# Side-chain swaps in a minibinder against a thioredoxin family protein

A methionine sits on a helix near the end of this target, a thioredoxin family protein from Micrococcales. In the starting model, two helices of an 86-residue minibinder closed around its flexible, oily side chain.

Target: MGENEAMAHLNLTEADIDSTAQENPLVVLYFWAPWCAPCKQFGPIFEEVAGRHSDVVFAKVNADDNPGAIERFGVKSIPTIVILKGGDPVYNEAGVMNDLSFDTLVRMVGA

Starting binder: NLTFNPNDLPEERKRKYRYGLKALVKILNKYYDEQVEKIKAGYEEELEALLNKVARELRRVLKKYLSKEDQDLAIRIFREVFAEMQ

The two are predicted to dock like this:
């Protein structure tokens, strides 16, 4: 959908989530929208951490375009991070994280 | 290498694991936002003291949610991430 060729992450739709989770042991979903002011703070952090974990799929899911995914994962505010391990959610929380907390979280779940 | 998958846990233990991850993030958010900028100014002894303080707080809180092994892992990973940010 977007022309985001910034290398380290995907842009997924709700239709792609299951196949992505089936093909990849660890998937980090970032729910965002253009109107989301805190997402301006978190977006760069998401991209930086994604760049350090080439073995993990990092994917942005636009909340405006994917209401089914919002409903499926019970996303009530954005930004929200959902981490799928073996296709099942192991983390699902709203809020901005810094580089240290987000990278540590990803490594902890992937260990 | 850990092969632990929290999705294999009974629902109550799975919820405790998720609360443990939430607590991990909350503690690390707190200390990064308040103190890490000061420490990047180059006081090595104060840096080590802060990292030890964070590790103690992580263990104090995470023991309610995580196994000893996962507590140790979280502490090691946090230190590794911090070192890589330097």
């Amino acid at each position: 959908m977007g022309e985001n060729e910034a290398m380290a992450h995907l842009n997924l739709t709700e239709a792609d989530i299951d196949s992505t989770a089936q093909e990849n042991p660890l998937v980090v979903l970032y729910f965002w929208a253009p109107w989301c002011a805190p997402c301006k703070q978190f977006g760069p952090i998401f991209e930086e951490v994604a760049g350090r974990h080439s073995d993990v799929v990092f994917a942005k899911v636009n909340a405006d375009d994917n209401p089914g995914a919002i409903e499926r994962f019970g996303v009530k505010s954005i930004p929200t991070i959902v981490i799928l391990k073996g296709g099942d959610p192991v983390y699902n929380e709203a809020g901005v994280m810094n580089d240290l907390s987000f990278d540590t979280l990803v490594r902890m779940v992937g260990a | 290498n850990l092969t632990f998958n929290p999705n294999d846990l009974p629902e109550e233990r799975k919820r405790k694991y998720r609360y443990g991850l939430k607590a991990l993030v909350k503690i690390l958010n707190k200390y990064y936002d308040e103190q890490v900028e000061k420490i990047k100014a180059g006081y090595e002894e104060e840096l080590e003291a802060l990292l030890n303080k964070v590790a103690r707080e992580l263990r104090r809180v995470l023991k309610k949610y995580l196994s000893k092994e996962d507590q140790d892992l979280a502490i090691r990973i946090f230190r590794e991430v911090f070192a890589e940010m330097q």

That methionine was M108. Binder helix 1 also reached target Y91 and the loop around N98, while helix 3 ran toward target L100. All structures and binding effects here are computed estimates, which only experiments could confirm. Each variant was built on, and compared with, the best so far: the working design.

## L to K at position 21, A to S at position 74

With K21 and S74, the predicted complex was far looser than the starting one. Binder L21 had nestled among target Y91, L105, M108 and V109, with binder A74 against M108. Both swaps made this greasy contact more polar, which may explain why no reliable pose emerged.

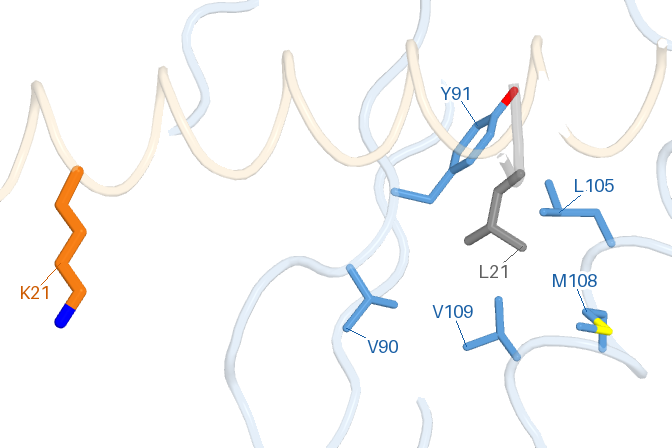
L to K at position 21 on the earlier pose (old side chain gray, new orange), with target V90, Y91, L105, M108 and V109 in blue. Each close-up shows one of several predicted models, with close polar atoms joined by dashes; some don't hold up in repeat predictions, and the text doesn't count them.

## L to V at position 21, N to L at position 29

When V21 and L29 went in, binding was expected to weaken greatly, and the binder's placement became uncertain. Valine has less reach than leucine, and L29's side chain could not replace N29's hydrogen bonds to target N98 and S101. Either loss could have been responsible.

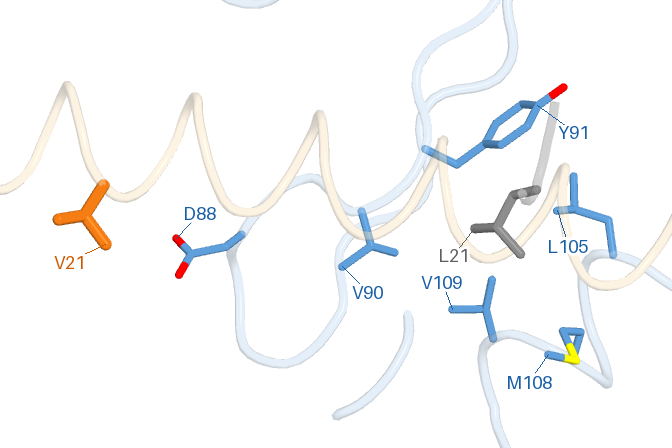
L to V at position 21 on the earlier pose, with target Y91, L105, M108 and V109.

## L to E at position 21

Given E21 alone, the model expected greatly diminished binding and offered no dependable pose. Burying a carboxylate in leucine's hydrophobic pocket probably cost too much.

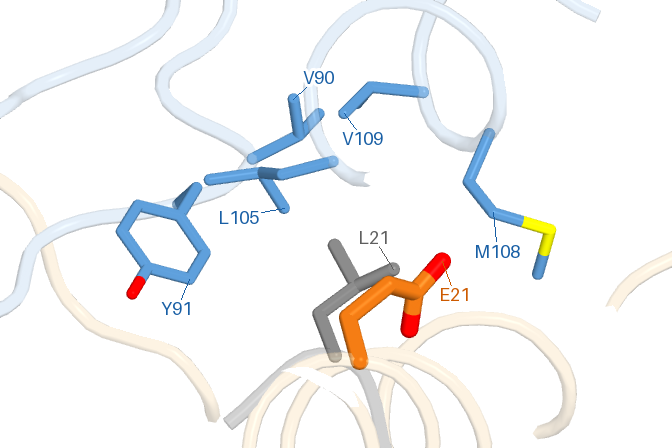
L to E at position 21, with target Y91, L105, M108 and V109.

## N to W at position 7, I to Y at position 77

W7 and Y77 improved predicted binding, and both entered the working design. Position 7 traded a hydrogen bond to target K85's backbone for one to M108's, and rested against K85, V90 and V109. As the pose shifted, Y77 left target T104 and R107, reached A111 and also bonded to M108's backbone.

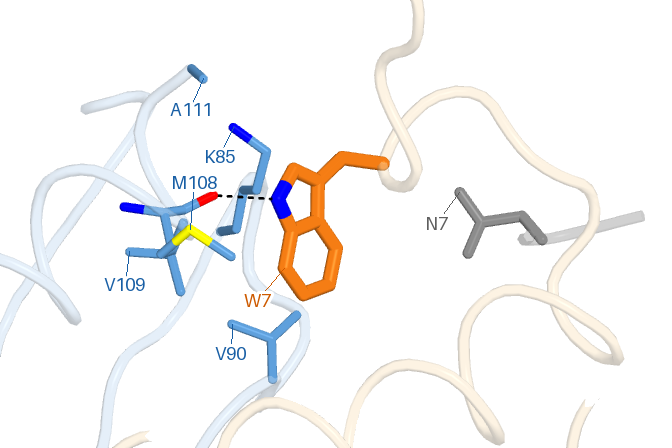
N to W at position 7 on the new pose, with target K85, V90, M108 and V109.

## L to R at position 24, F to I at position 78

Computationally, the binder carrying R24 and I78 bound far less favorably than the working design, with no settled pose. Both original residues had touched target M108, so adding charge and removing a ring plausibly spoiled its nonpolar surroundings.

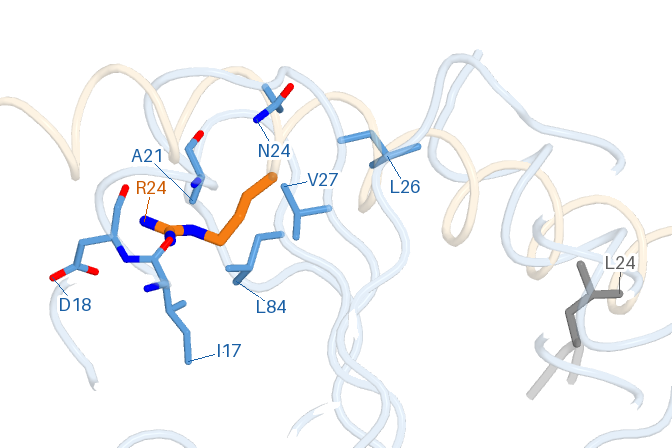
L to R at position 24 on the earlier pose, with target I17, D18, L26 and L84.

## Y to I at position 77

With I77 restored, the modelled complex was looser. Isoleucine regained target T104 and R107, but the pose moved and binder positions 7 and 77 lost their bonds to M108's backbone. In this background, tyrosine seemed to support the better arrangement.

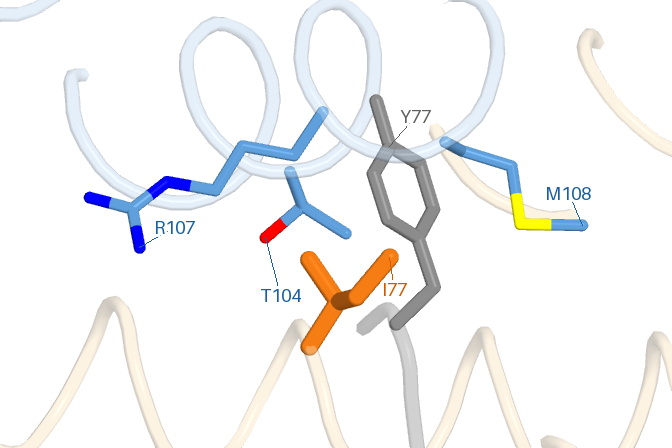
Y to I at position 77 on the new pose, with target T104, R107 and M108.

## R to W at position 18, N to T at position 29, Y to V at position 77

With W18, T29 and V77 applied, binding was predicted to weaken sharply. W18 spread from target V90 onto Y91 and N92, while T29 kept a bond to target S101 but lost the one to V96. V77 let go of target M108 in a shifted pose. No swap could be blamed alone.

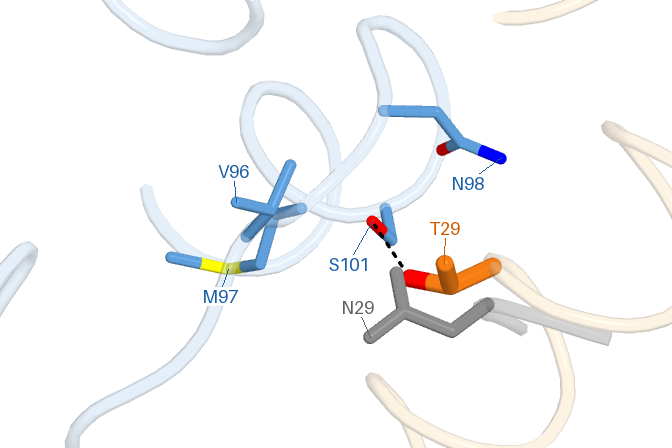
N to T at position 29, with target V96, M97, N98 and S101.

## L to V at position 24, N to Y at position 29, M to D at position 85

Given V24, Y29 and D85, expected binding fell steeply and the pose was unresolved. The swaps may have disturbed, respectively, packing on target M108, hydrogen bonds around N98, and contact with T104 and R107.

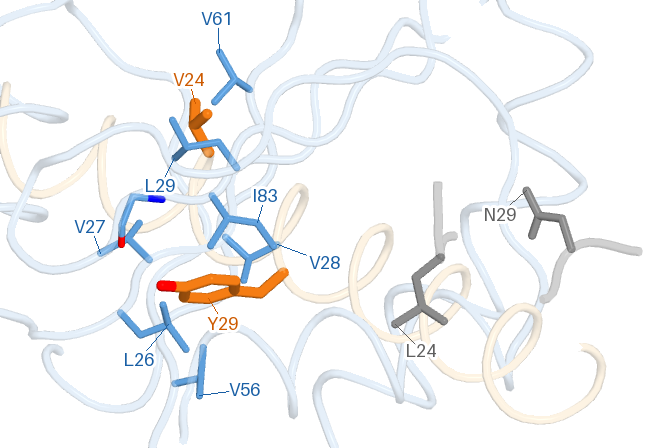
N to Y at position 29 and L to V at position 24 on the earlier pose, with target L26, V28, I83 and L84.

## L to V at position 2, L to K at position 28, M to K at position 85

V2, K28 and K85 severely impaired predicted binding, leaving no trustworthy pose. Binder L28 had lain against target L100, S101 and T104, probably an awkward home for a charge, though the other swaps also altered contacting residues.

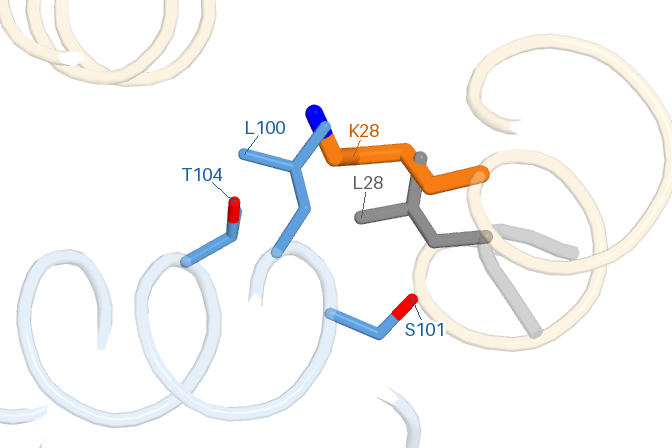
L to K at position 28, with target L100, S101 and T104.

## R to Q at position 18, N to D at position 29, F to V at position 82

Computationally, the variant with Q18, D29 and V82 bound much worse and could not be placed reliably. Binder R18 had touched target V90, and F82 target L100. Aspartate lacks asparagine's hydrogen-bond donor, one possible cause of the decline.

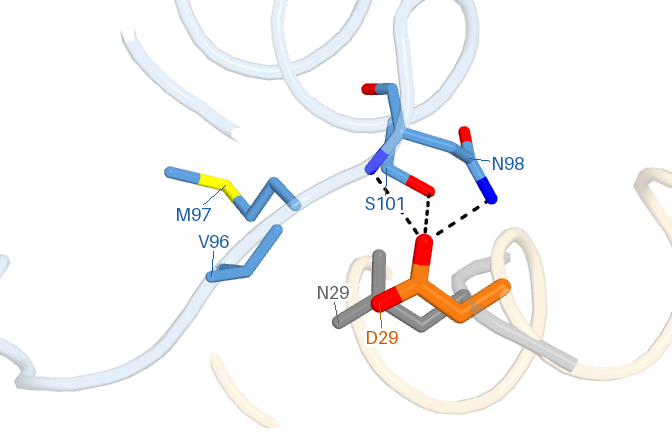
N to D at position 29, with target V96, M97, N98 and S101.

## F to L at position 82

The complex bearing L82 was predicted to be looser. The side chain moved from target L100 to T104. Binder M85 picked up L100 and R18 formed a salt bridge with target D88, apparently without making up the difference.

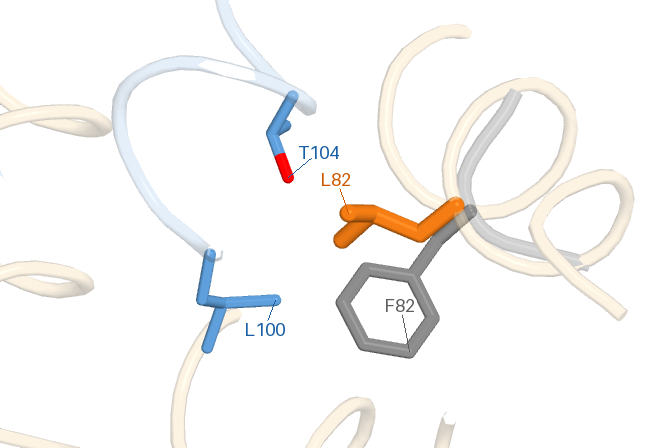
F to L at position 82, with target L100 and T104.

## V to M at position 25

When M25 was introduced, modelled binding weakened drastically and no clear pose remained. Valine had fitted among target Y91, M97 and L105, where a longer chain probably lacked room.

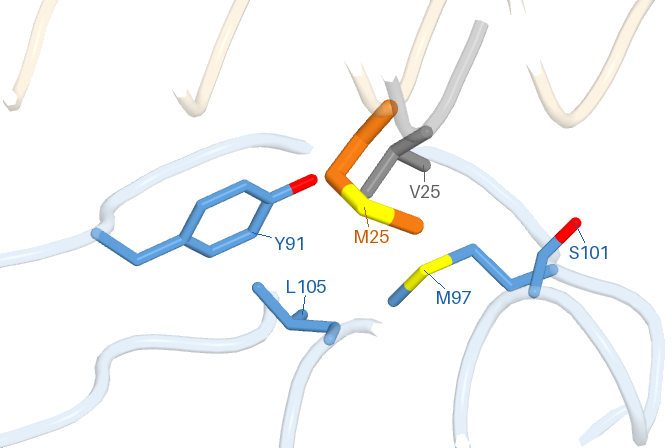
V to M at position 25, with target Y91, M97, S101 and L105.

## V to N at position 25

Given N25, the model expected far poorer binding, again without a credible pose. Asparagine is nearer valine's size but polar, suggesting that this pocket needed something both compact and hydrophobic.

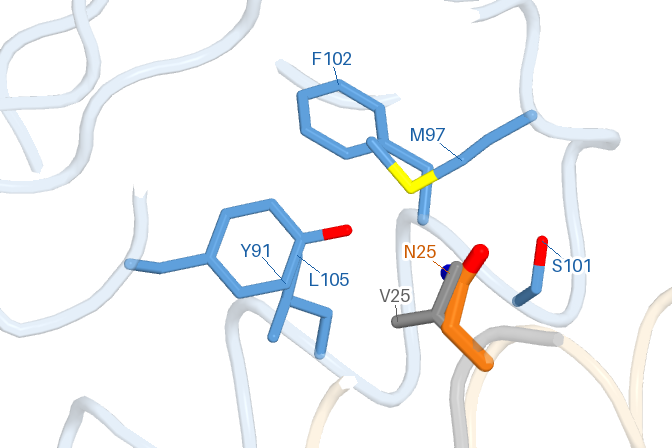
V to N at position 25, with target Y91, M97, F102 and L105.

## L to S at position 9, Y to I at position 77, F to V at position 82

S9, I77 and V82 greatly improved predicted binding and were carried forward. I77 lay against target T104, R107 and M108, V82 kept the contact with L100, and binder K14 gained a salt bridge to target D88. Position 9 had no lasting target contact before or after. Since I77 alone had fared worse, the gain presumably depended on S9, V82 or both.

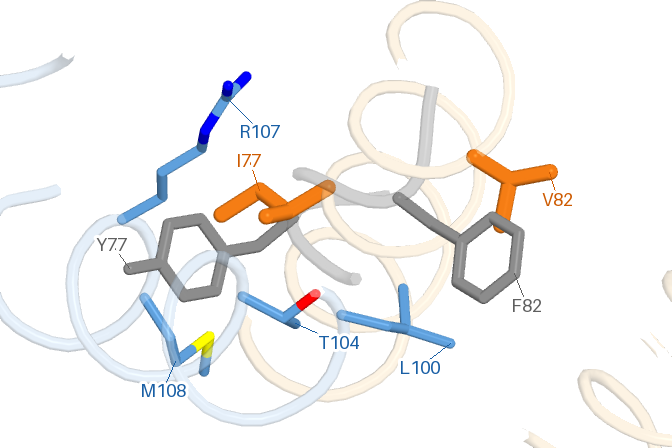
Y to I at position 77 and F to V at position 82 on the new pose, with target L100, T104, R107 and M108.

## Q to I at position 35

Computationally, the binder carrying I35 bound more favorably, and it became the working design. Both side chains only grazed target L100, so direct contact did not explain the gain. Among other rearrangements, binder Y32 bonded to target D99, and M85 gained L100 as L28 lost it.

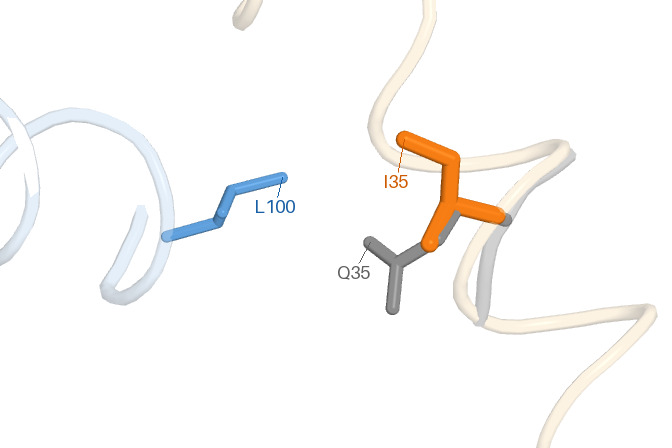
Q to I at position 35, with target L100.

## Y to G at position 43, D to N at position 70

With G43 and N70, the predicted complex was about as tight as before, so neither was kept. Position 43 made no consistent target contact, and N70 leaned on target M108 as the similarly shaped aspartate had.

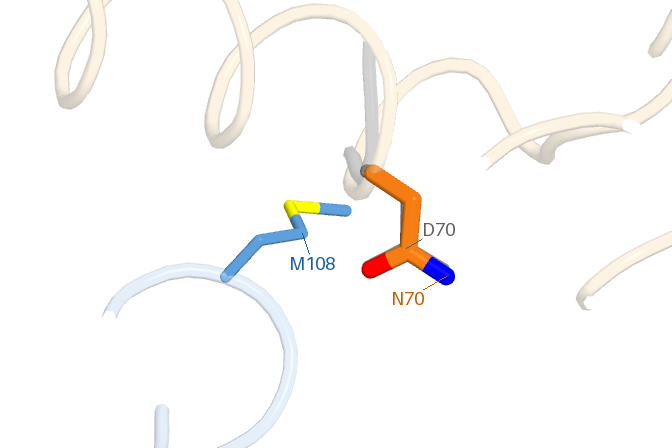
D to N at position 70, with target M108.

## Y to A at position 32, E to L at position 84, M to R at position 85

With A32, L84 and R85 applied, binding was expected to persist roughly unchanged, and the working design stood. A32 lost target D99 and L100, and L84 gave up a salt bridge to target R107. R85 formed bridges with target D99 and D103 but approached the positive R52. Gains and losses may have cancelled.

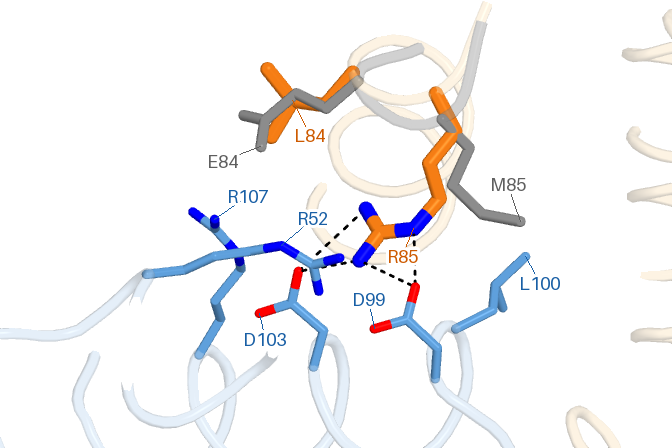
M to R at position 85 and E to L at position 84, with target R52, D99, D103 and R107.

## The best design

The top-ranked sequence: NLTFNPWDSPEERKRKYRYGLKALVKILNKYYDEIVEKIKAGYEEELEALLNKVARELRRVLKKYLSKEDQDLAIRIFREVVAEMQ

It differed from the start by W7, S9, I35 and V82, with position 77 back at isoleucine. Its predicted binding was far better, and its interface was modelled with confidence.

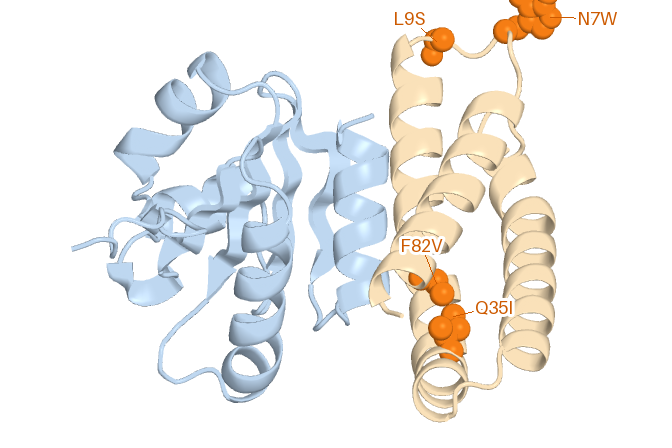
The final complex, with the target pale blue, the binder pale orange and side chains changed from the start as orange spheres.

## What this target wants

The predictions favored a closely fitted hydrophobic core. On binder helix 1, that meant leucine at 21 against target Y91, L105, M108 and V109, compact valine at 25, and leucines at 24 and 28. On helix 3, binder L73, A74 and I77 surrounded target M108, while F78, V81 and V82 covered L100. The better residue at 77 depended on the rest of the sequence.

Polar contacts framed that core: binder N29 bonded to target N98 and S101, and binder K14 and K22 paired with target D88 and E93. Positions 32, 43, 70, 84 and 85 tolerated certain combined swaps. The predictions argued against charge at 21, extra length or polarity at 25, and leucine at 82. Charging 24 or 28 and replacing N29 also looked risky, although those swaps were only tried alongside others.